Designing a minibinder against a cyanobacterial acyl carrier protein

The surface covered by this binder is a largely helical, hydrophobic patch with charged residues at its edges. It belongs to an acyl carrier protein from Cyanobacteriota.

Target sequence: MNTFESIQNTIYDVILMVIPYIEPEELQEDTDIFSLGLDSVNAMRLILHLQTEFGIGFGTADINFENFKTIANIARTVEQKVMLEMVSV

Starting binder, 63 residues: MSEEERRRELKELAPIAISALSNVIRNGGSGRDRRWAIDMYSYVYREAEKEKDPELFRFLDEV

Predicted starting complex, target first:
């Protein structure tokens, strides 16, 4: 079941997997993850992993800096995409 | 990372980079959005150049 909290927890895990050198304590739901050293290559890997984990596809309108800046923003974007996949099926 | 694994990853990353660049072209964006999109695209393009994969080059060049 994809609650907003479970979505956030999954995103935390993926971010830590993609940038394993950050301390978990540095990563809060409103932390700018690019300020923690997430470069563009690892940002693409993050996006790819999220698509796999949630079974969703991010389109042109979804892939921008603001949507992926924080865990809270990513979770909101994922939630919207998951809801769209449910309706379309 | 093996050569095959890197090429496979590039094929998966390319649509993401293209989507980011297309967003900036189509919808505009902040200076950070443009830099982010350019960095993503440049990385994929440079790595595709190393692979000498003409199919991937054509895909990237049409953005």
């Amino acid at each position: 079941m994809n609650t907003f909290e479970s979505i956030q927890n999954t995103i935390y895990d993926v971010i830590l997997m993609v940038i394993p050198y950050i301390e978990p304590e540095e990563l809060q739901e409103d932390t700018d993850i690019f300020s923690l050293g997430l470069d563009s290559v690892n940002a693409m890997r993050l996006i790819l992993h999220l698509q796999t984990e949630f079974g969703i596809g991010f389109g042109t309108a979804d892939i921008n800096f603001e949507n992926f800046k924080t865990i809270a923003n990513i979770a909101r974007t994922v939630e919207q995409k998951v809801m769209l996949e449910m309706v379309s099926v | 990372m093996s050569e095959e694994e890197r090429r496979r990853e590039l094929k998966e990353l390319a649509p993401i980079a293209i989507s980011a660049l297309s967003n900036v072209i189509r919808n505009g964006g902040s200076g950070r959005d443009r830099r982010w999109a350019i960095d993503m695209y440049s990385y994929v393009y440079r790595e595709a150049e190393k692979e000498k994969d003409p199919e991937l080059f054509r895909f990237l060049d049409e953005v």

The binder's first helix lies across target M44, I47, L48 and I63, while its second covers target F34, V41, M44 and F65. All structures and outcomes here are computed, and none is measured in a laboratory. Each trial makes substitutions in the baseline, the best binder so far.

Trial 1. Problem: Binder D33 hydrogen-bonds to the backbone of target F65, while binder E62, in the third helix, has no stable contact. Does D33→S with E62→Q strengthen or weaken the modelled complex? Solution: It strengthens it, and both substitutions enter the baseline. S33 only grazes F65, and Q62 still has no partner. Binder M40 gains target A43, while binder W36 loses target S40. These contacts do not clearly explain the gain, and neither substitution can be credited alone.

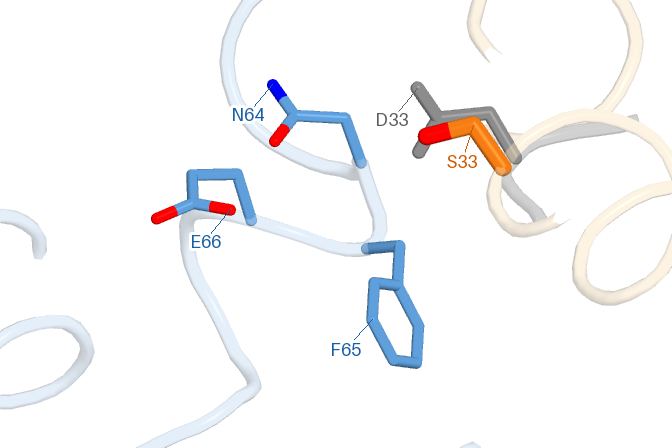
D33→S near target N64, F65 and E66, with the old side chain gray, the new one orange and target residues blue. These views use one predicted model apiece and draw its polar contacts as dashes; a bond that most other predictions lack is treated as absent in the text.

Trial 2. Problem: Binder I16, in the first helix, rests against target M44, I47, L48 and I63. Does I16→V hurt predicted binding? Solution: No, it is essentially unchanged, and the baseline stays. Valine, one carbon smaller, loses I63 but keeps the other three. Binder A20 picks up I63, which may compensate.

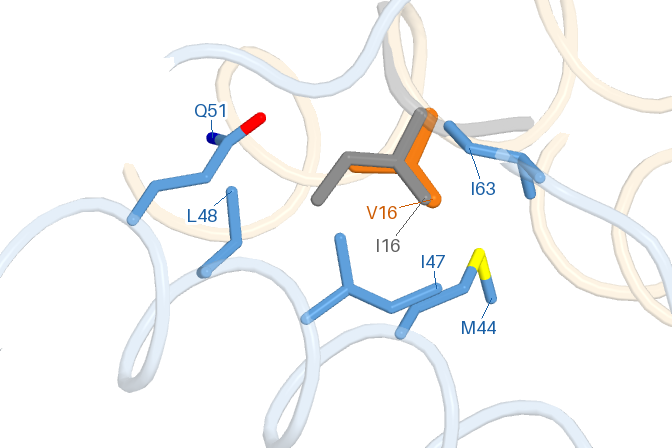
I16→V among target M44, I47, L48, Q51 and I63.

Trial 3. Problem: Binder E9, in the first helix, forms a salt bridge with target R45. Is E9→A predicted to strengthen or weaken binding? Solution: It is predicted to weaken it, so E9 stays. Alanine makes no lasting contact, and binder L13 also loses R45. The glutamate probably both offsets the arginine's charge and holds it in place for packing.

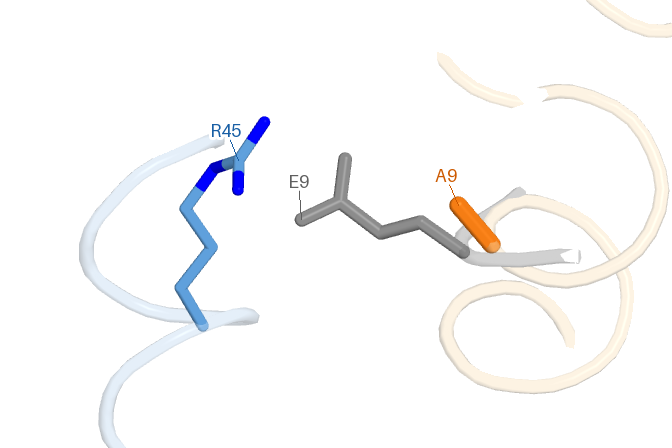
E9→A beside target R45.

Trial 4. Problem: In the binder's first helix, E12 touches target L48 and S19 touches target I63. If we introduce E12→M and S19→K, should we expect improvement? Solution: Yes, improvement is expected, and both are carried forward. M12 offers L48 a nonpolar neighbor. K19 stretches along target G59, T60 and I63 and hydrogen-bonds to the backbone of target F58. Either or both could supply the gain.

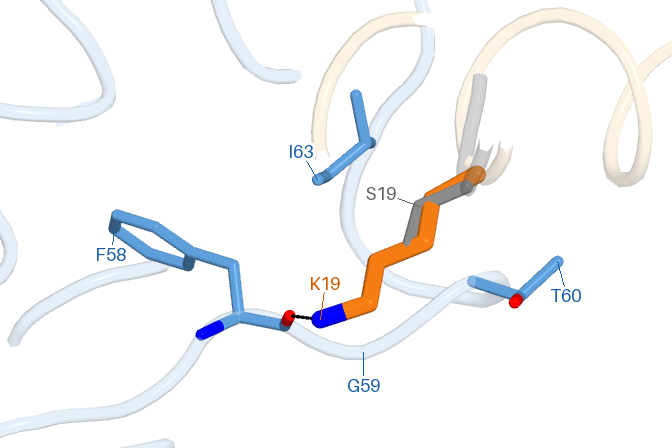
S19→K beside target F58, G59, T60 and I63.

Trial 5. Problem: Binder A17, in the first helix, brushes target M44, and binder Y43, in the second, lies on target V41 and M44. Up, down or flat: how does A17→L with Y43→W affect predicted binding? Solution: Sharply down, and the pair is dropped. No reliable placement of the binder emerges, leaving no contacts to read. Added bulk may crowd the region around M44, though either substitution could be responsible.

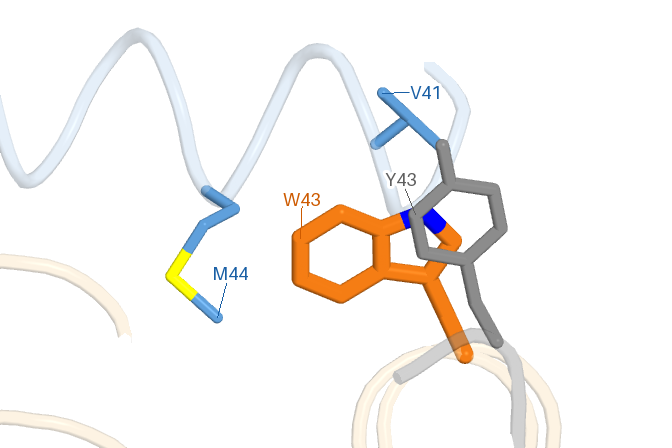
Y43→W beside target V41 and M44.

Trial 6. Problem: Binder I16 meets target M44, I47, L48 and I63, and binder Y43 meets target V41 and M44. Is I16→F with Y43→L likely to strengthen binding? Solution: No, the prediction is neutral, and the baseline holds. F16 keeps all four partners and adds target Q51, while L43 keeps only V41. The effects could cancel, or each could be negligible.

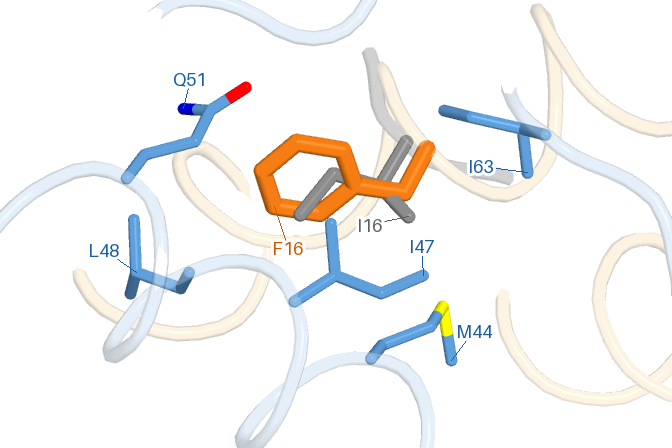
I16→F among target M44, I47, L48, Q51 and I63.

Trial 7. Problem: Binder N23, in the first helix, touches target T60 and hydrogen-bonds to its backbone. Binder M40, in the second, nestles against target S40, A43 and M44. Does N23→T with M40→Y strengthen or weaken the modelled complex? Solution: It weakens it greatly, and neither is kept. The binder's position is too uncertain to interpret. A rigid ring may not fit where flexible methionine does, or threonine may fall short of the backbone.

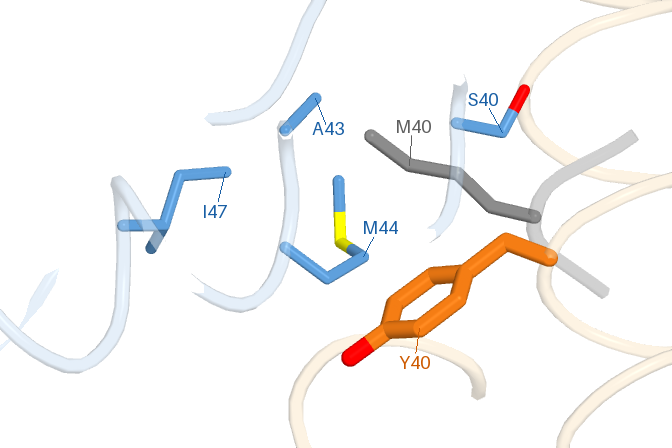
M40→Y near target S40, A43, M44 and I47.

Trial 8. Problem: Binder K19 hydrogen-bonds to the backbone of target F58 and lies along target G59, T60 and I63, while binder A20 skims I63. Does K19→L with A20→S hurt predicted binding? Solution: Yes, it hurts, and the baseline stays. L19 retains T60 and I63 but loses G59 and the hydrogen bond, and S20 sits against I63. Binder N23 also loses its bond to T60. The cost may come from the missing bonds, from a hydroxyl facing a nonpolar side chain, or from both.

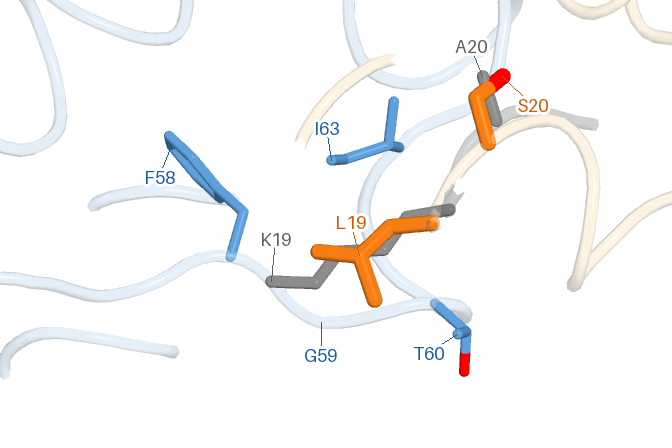
K19→L and A20→S beside target F58, G59, T60 and I63.

Trial 9. Problem: With M12 and K19 now in the binder, I16 still contacts target M44, I47, L48 and I63. Is I16→V predicted to strengthen or weaken binding here? Solution: Neither; predicted binding stays about the same, and I16 remains. Valine again gives up I63, suggesting that this position need not reach it.

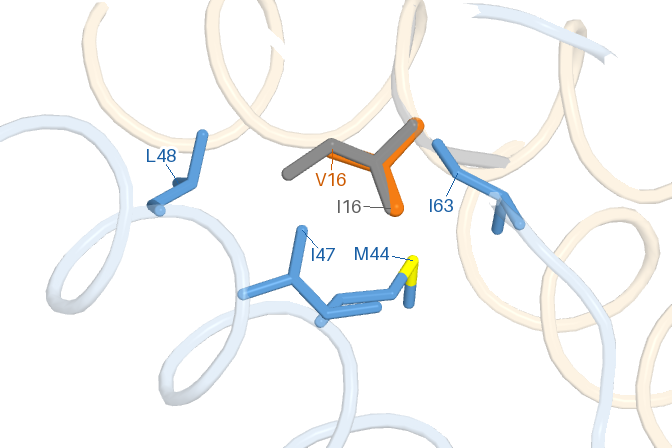
I16→V among target M44, I47, L48 and I63.

Trial 10. Problem: Binder A20, in the first helix, lightly touches target I63. If we introduce A20→L, should we expect improvement? Solution: No, expect a steep decline, so alanine stays. Leucine reaches target I63 and N64, but binder W36 trades I63 for target S40 and A43, and binder M40 loses A43. The larger side chain probably wedges into a tight space and disturbs the surrounding fit.

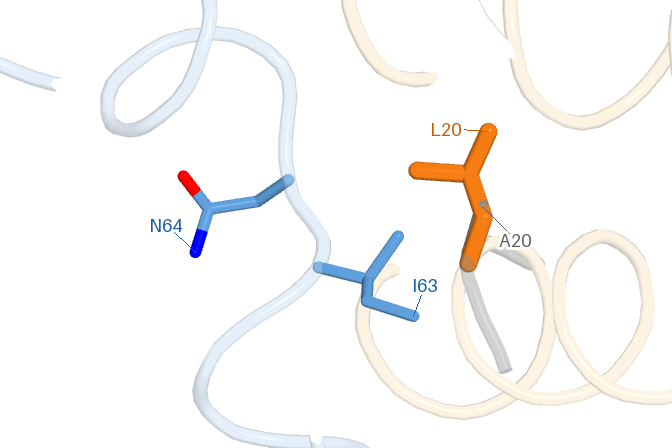
A20→L beside target I63 and N64.

Trial 11. Problem: Binder I16 sits on target M44, I47, L48 and I63. Up, down or flat: how does I16→F alone affect predicted binding? Solution: Flat, so it is not adopted. The ring keeps those contacts and adds target Q51. Since valine, isoleucine and phenylalanine fare alike, this patch seems to accept a range of hydrophobic shapes.

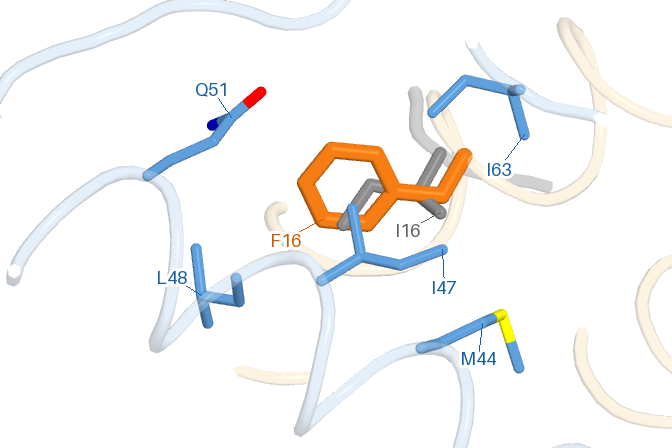
I16→F among target M44, I47, L48, Q51 and I63.

Trial 12. Problem: Binder Y43 leans on target V41 and M44. Is Y43→F likely to strengthen binding? Solution: No, it is predicted to be neutral, and tyrosine stays. Phenylalanine preserves both contacts, so the tyrosine hydroxyl appears to contribute little.

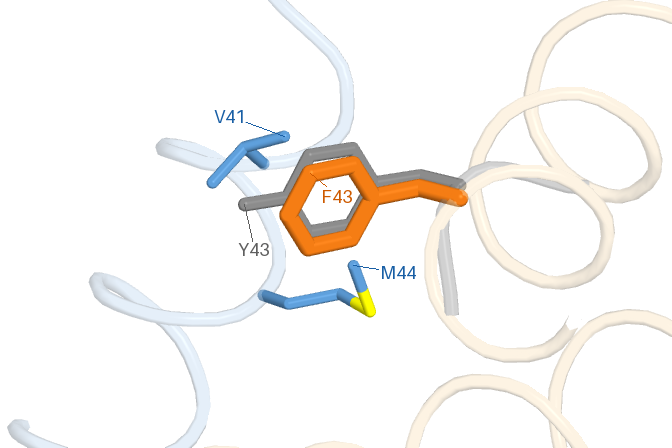
Y43→F beside target V41 and M44.

Trial 13. Problem: Binder L13, in the first helix, touches target M44 and R45, and binder V44 meets the same methionine from the second helix. Does L13→V with V44→L strengthen or weaken the modelled complex? Solution: It weakens it severely, and both are discarded. V13 keeps M44 and exchanges R45 for target L48, while binder L44 still touches M44. These modest shifts do not explain so large a loss. Valine's lower helix propensity or crowding by leucine might contribute.

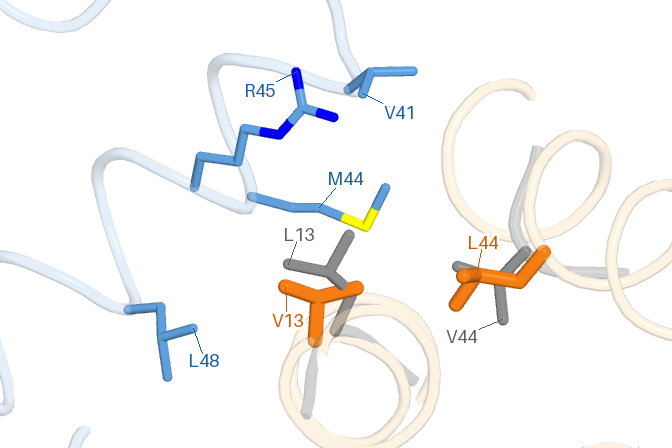
L13→V and V44→L near target V41, M44, R45 and L48.

Trial 14. Problem: Binder Y43 covers target V41 and M44. Does Y43→L alone hurt predicted binding? Solution: No, it is essentially unchanged, and the baseline stands. Leucine holds only V41, so an aromatic ring seems unnecessary here. Both substitutions of trial 6 are therefore also neutral separately.

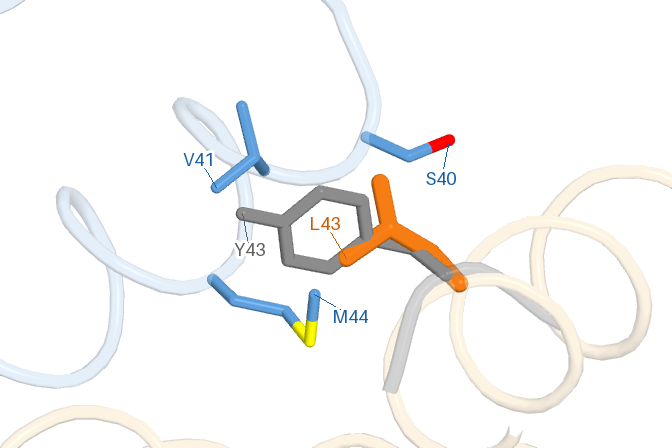
Y43→L near target S40, V41 and M44.

Trial 15. Problem: Binder W36, in the second helix, spans target F34, I47, I63, N64, F65 and F68. Is W36→L predicted to strengthen or weaken binding? Solution: It is predicted to strengthen it, and L36 joins the baseline. Leucine touches just target F34, S40 and F65. Binder A20 settles onto target I63, and hydrogen bonds form from binder S30 to target E66 and from binder S33 to the F65 backbone. The smaller side chain may let its neighbors seat better. That apparently outweighs losses elsewhere, including the salt bridge between binder R32 and target D32.

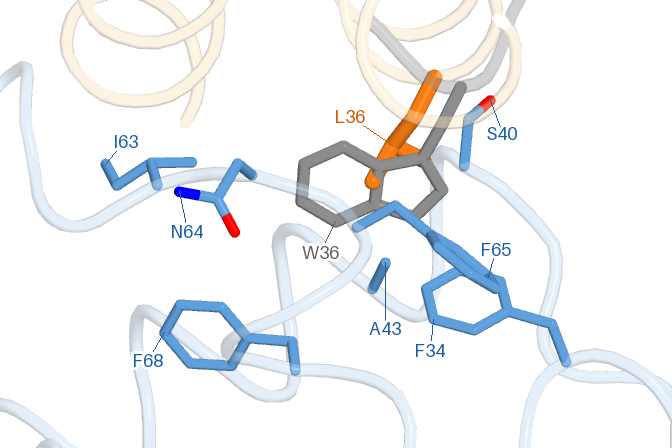
W36→L among target F34, S40, I63, F65 and F68.

Trial 16. Problem: Binder A20 now rests directly on target I63. If we introduce A20→L alongside the smaller L36, should we expect improvement? Solution: No, again expect a large decline, and A20 is retained. Leucine contacts target I63 and N64, while binder S30 and S33 lose their hydrogen bonds to the target. Similar results in two backgrounds suggest that this position has little room to spare.

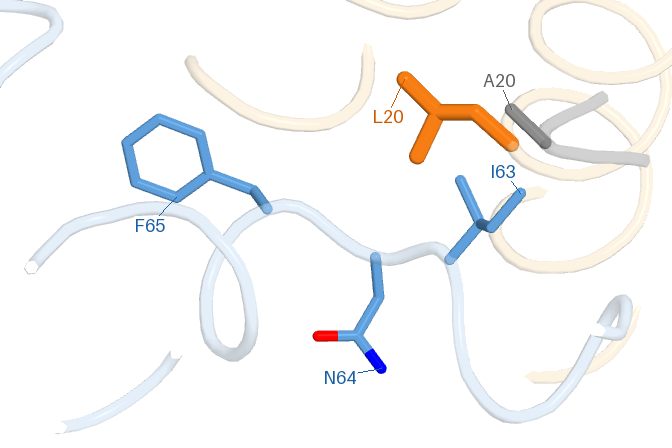
A20→L near target I63, N64 and F65.

Trial 17. Problem: Binder S22, in the first helix, grazes target T60, and binder R32, in the second, lies against target F65. Up, down or flat: how does S22→R with R32→D affect predicted binding? Solution: Flat, and neither is adopted. R22 scarcely reaches T60, and the new aspartate still touches F65. The charge reversal may be tolerated because the baseline already lacks the salt bridge to target D32.

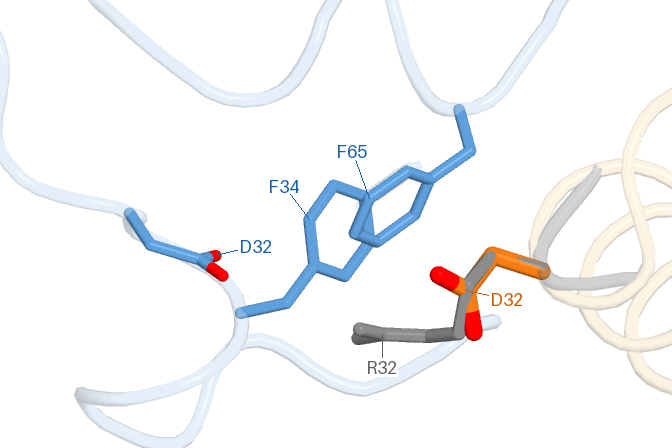
Binder R32→D near target D32, F34 and F65.

Trial 18. Problem: Binder I16 contacts target M44, I47, L48 and I63, and binder R32 contacts target F65. Is I16→V with R32→D likely to strengthen binding? Solution: No, the computed effect is neutral, and the baseline stays. Valine loses only I63, aspartate keeps F65, and binder L13 gains target L48. Enough packing probably survives at both sites.

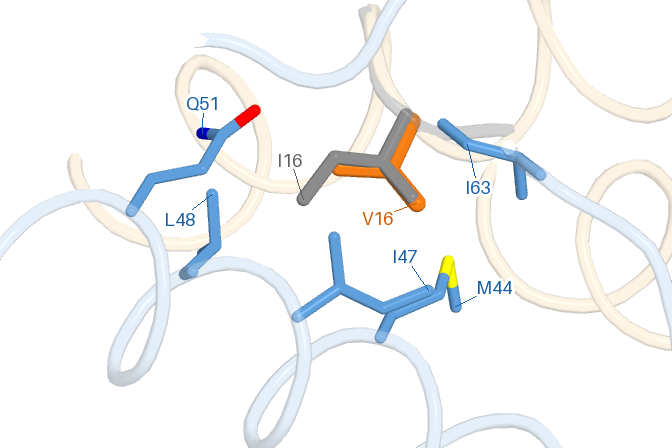
I16→V among target M44, I47, L48, Q51 and I63.

The best design comes from trial 15 and carries E12→M, S19→K, D33→S, W36→L and E62→Q. Its predicted binding is far better than that of the starting binder, and its interface is modelled with confidence.

Final binder: MSEEERRRELKMLAPIAIKALSNVIRNGGSGRSRRLAIDMYSYVYREAEKEKDPELFRFLDQV

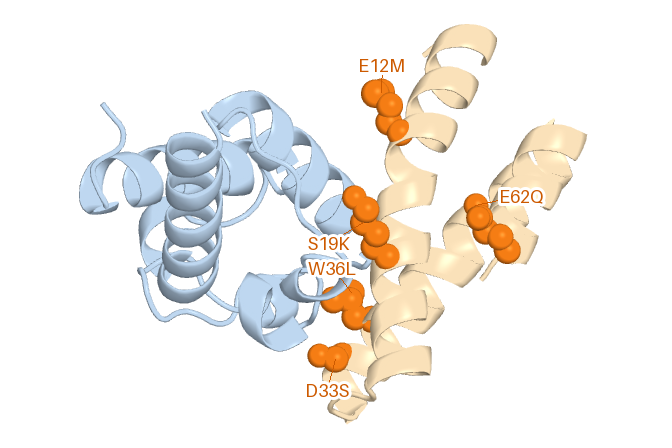
The final complex, with the target pale blue, the binder pale orange and side chains that differ from the start as orange spheres.

What does this target want from a binder? The predictions favor a hydrophobic face of medium-sized side chains. Binder M12, L13, I16, M40 and V44 cover the region around target M44 and L48, and leucine is preferred to tryptophan at binder position 36, against target F34 and F65. Binder position 20 does best with a small, nonpolar alanine facing target I63.

Around this core, the predictions favor an acidic binder E9 opposite target R45. The best design also has binder K19 bonding to the target F58 backbone, and binder S30 and S33 bonding around target F65 and E66, although none of these three is tested alone. There is latitude at binder position 16 (valine, isoleucine or phenylalanine), at 43 (tyrosine, phenylalanine or leucine) and, with L36 present, apparently in the charge at 32.

The predictions argue against removing the charge at binder position 9 or placing leucine at 20. They also disfavor K19→L with A20→S, and strongly disfavor three pairs that add bulk near target M44: A17→L with Y43→W, N23→T with M40→Y, and L13→V with V44→L. On this surface, fit appears to matter more than side-chain size or the number of neighbors touched.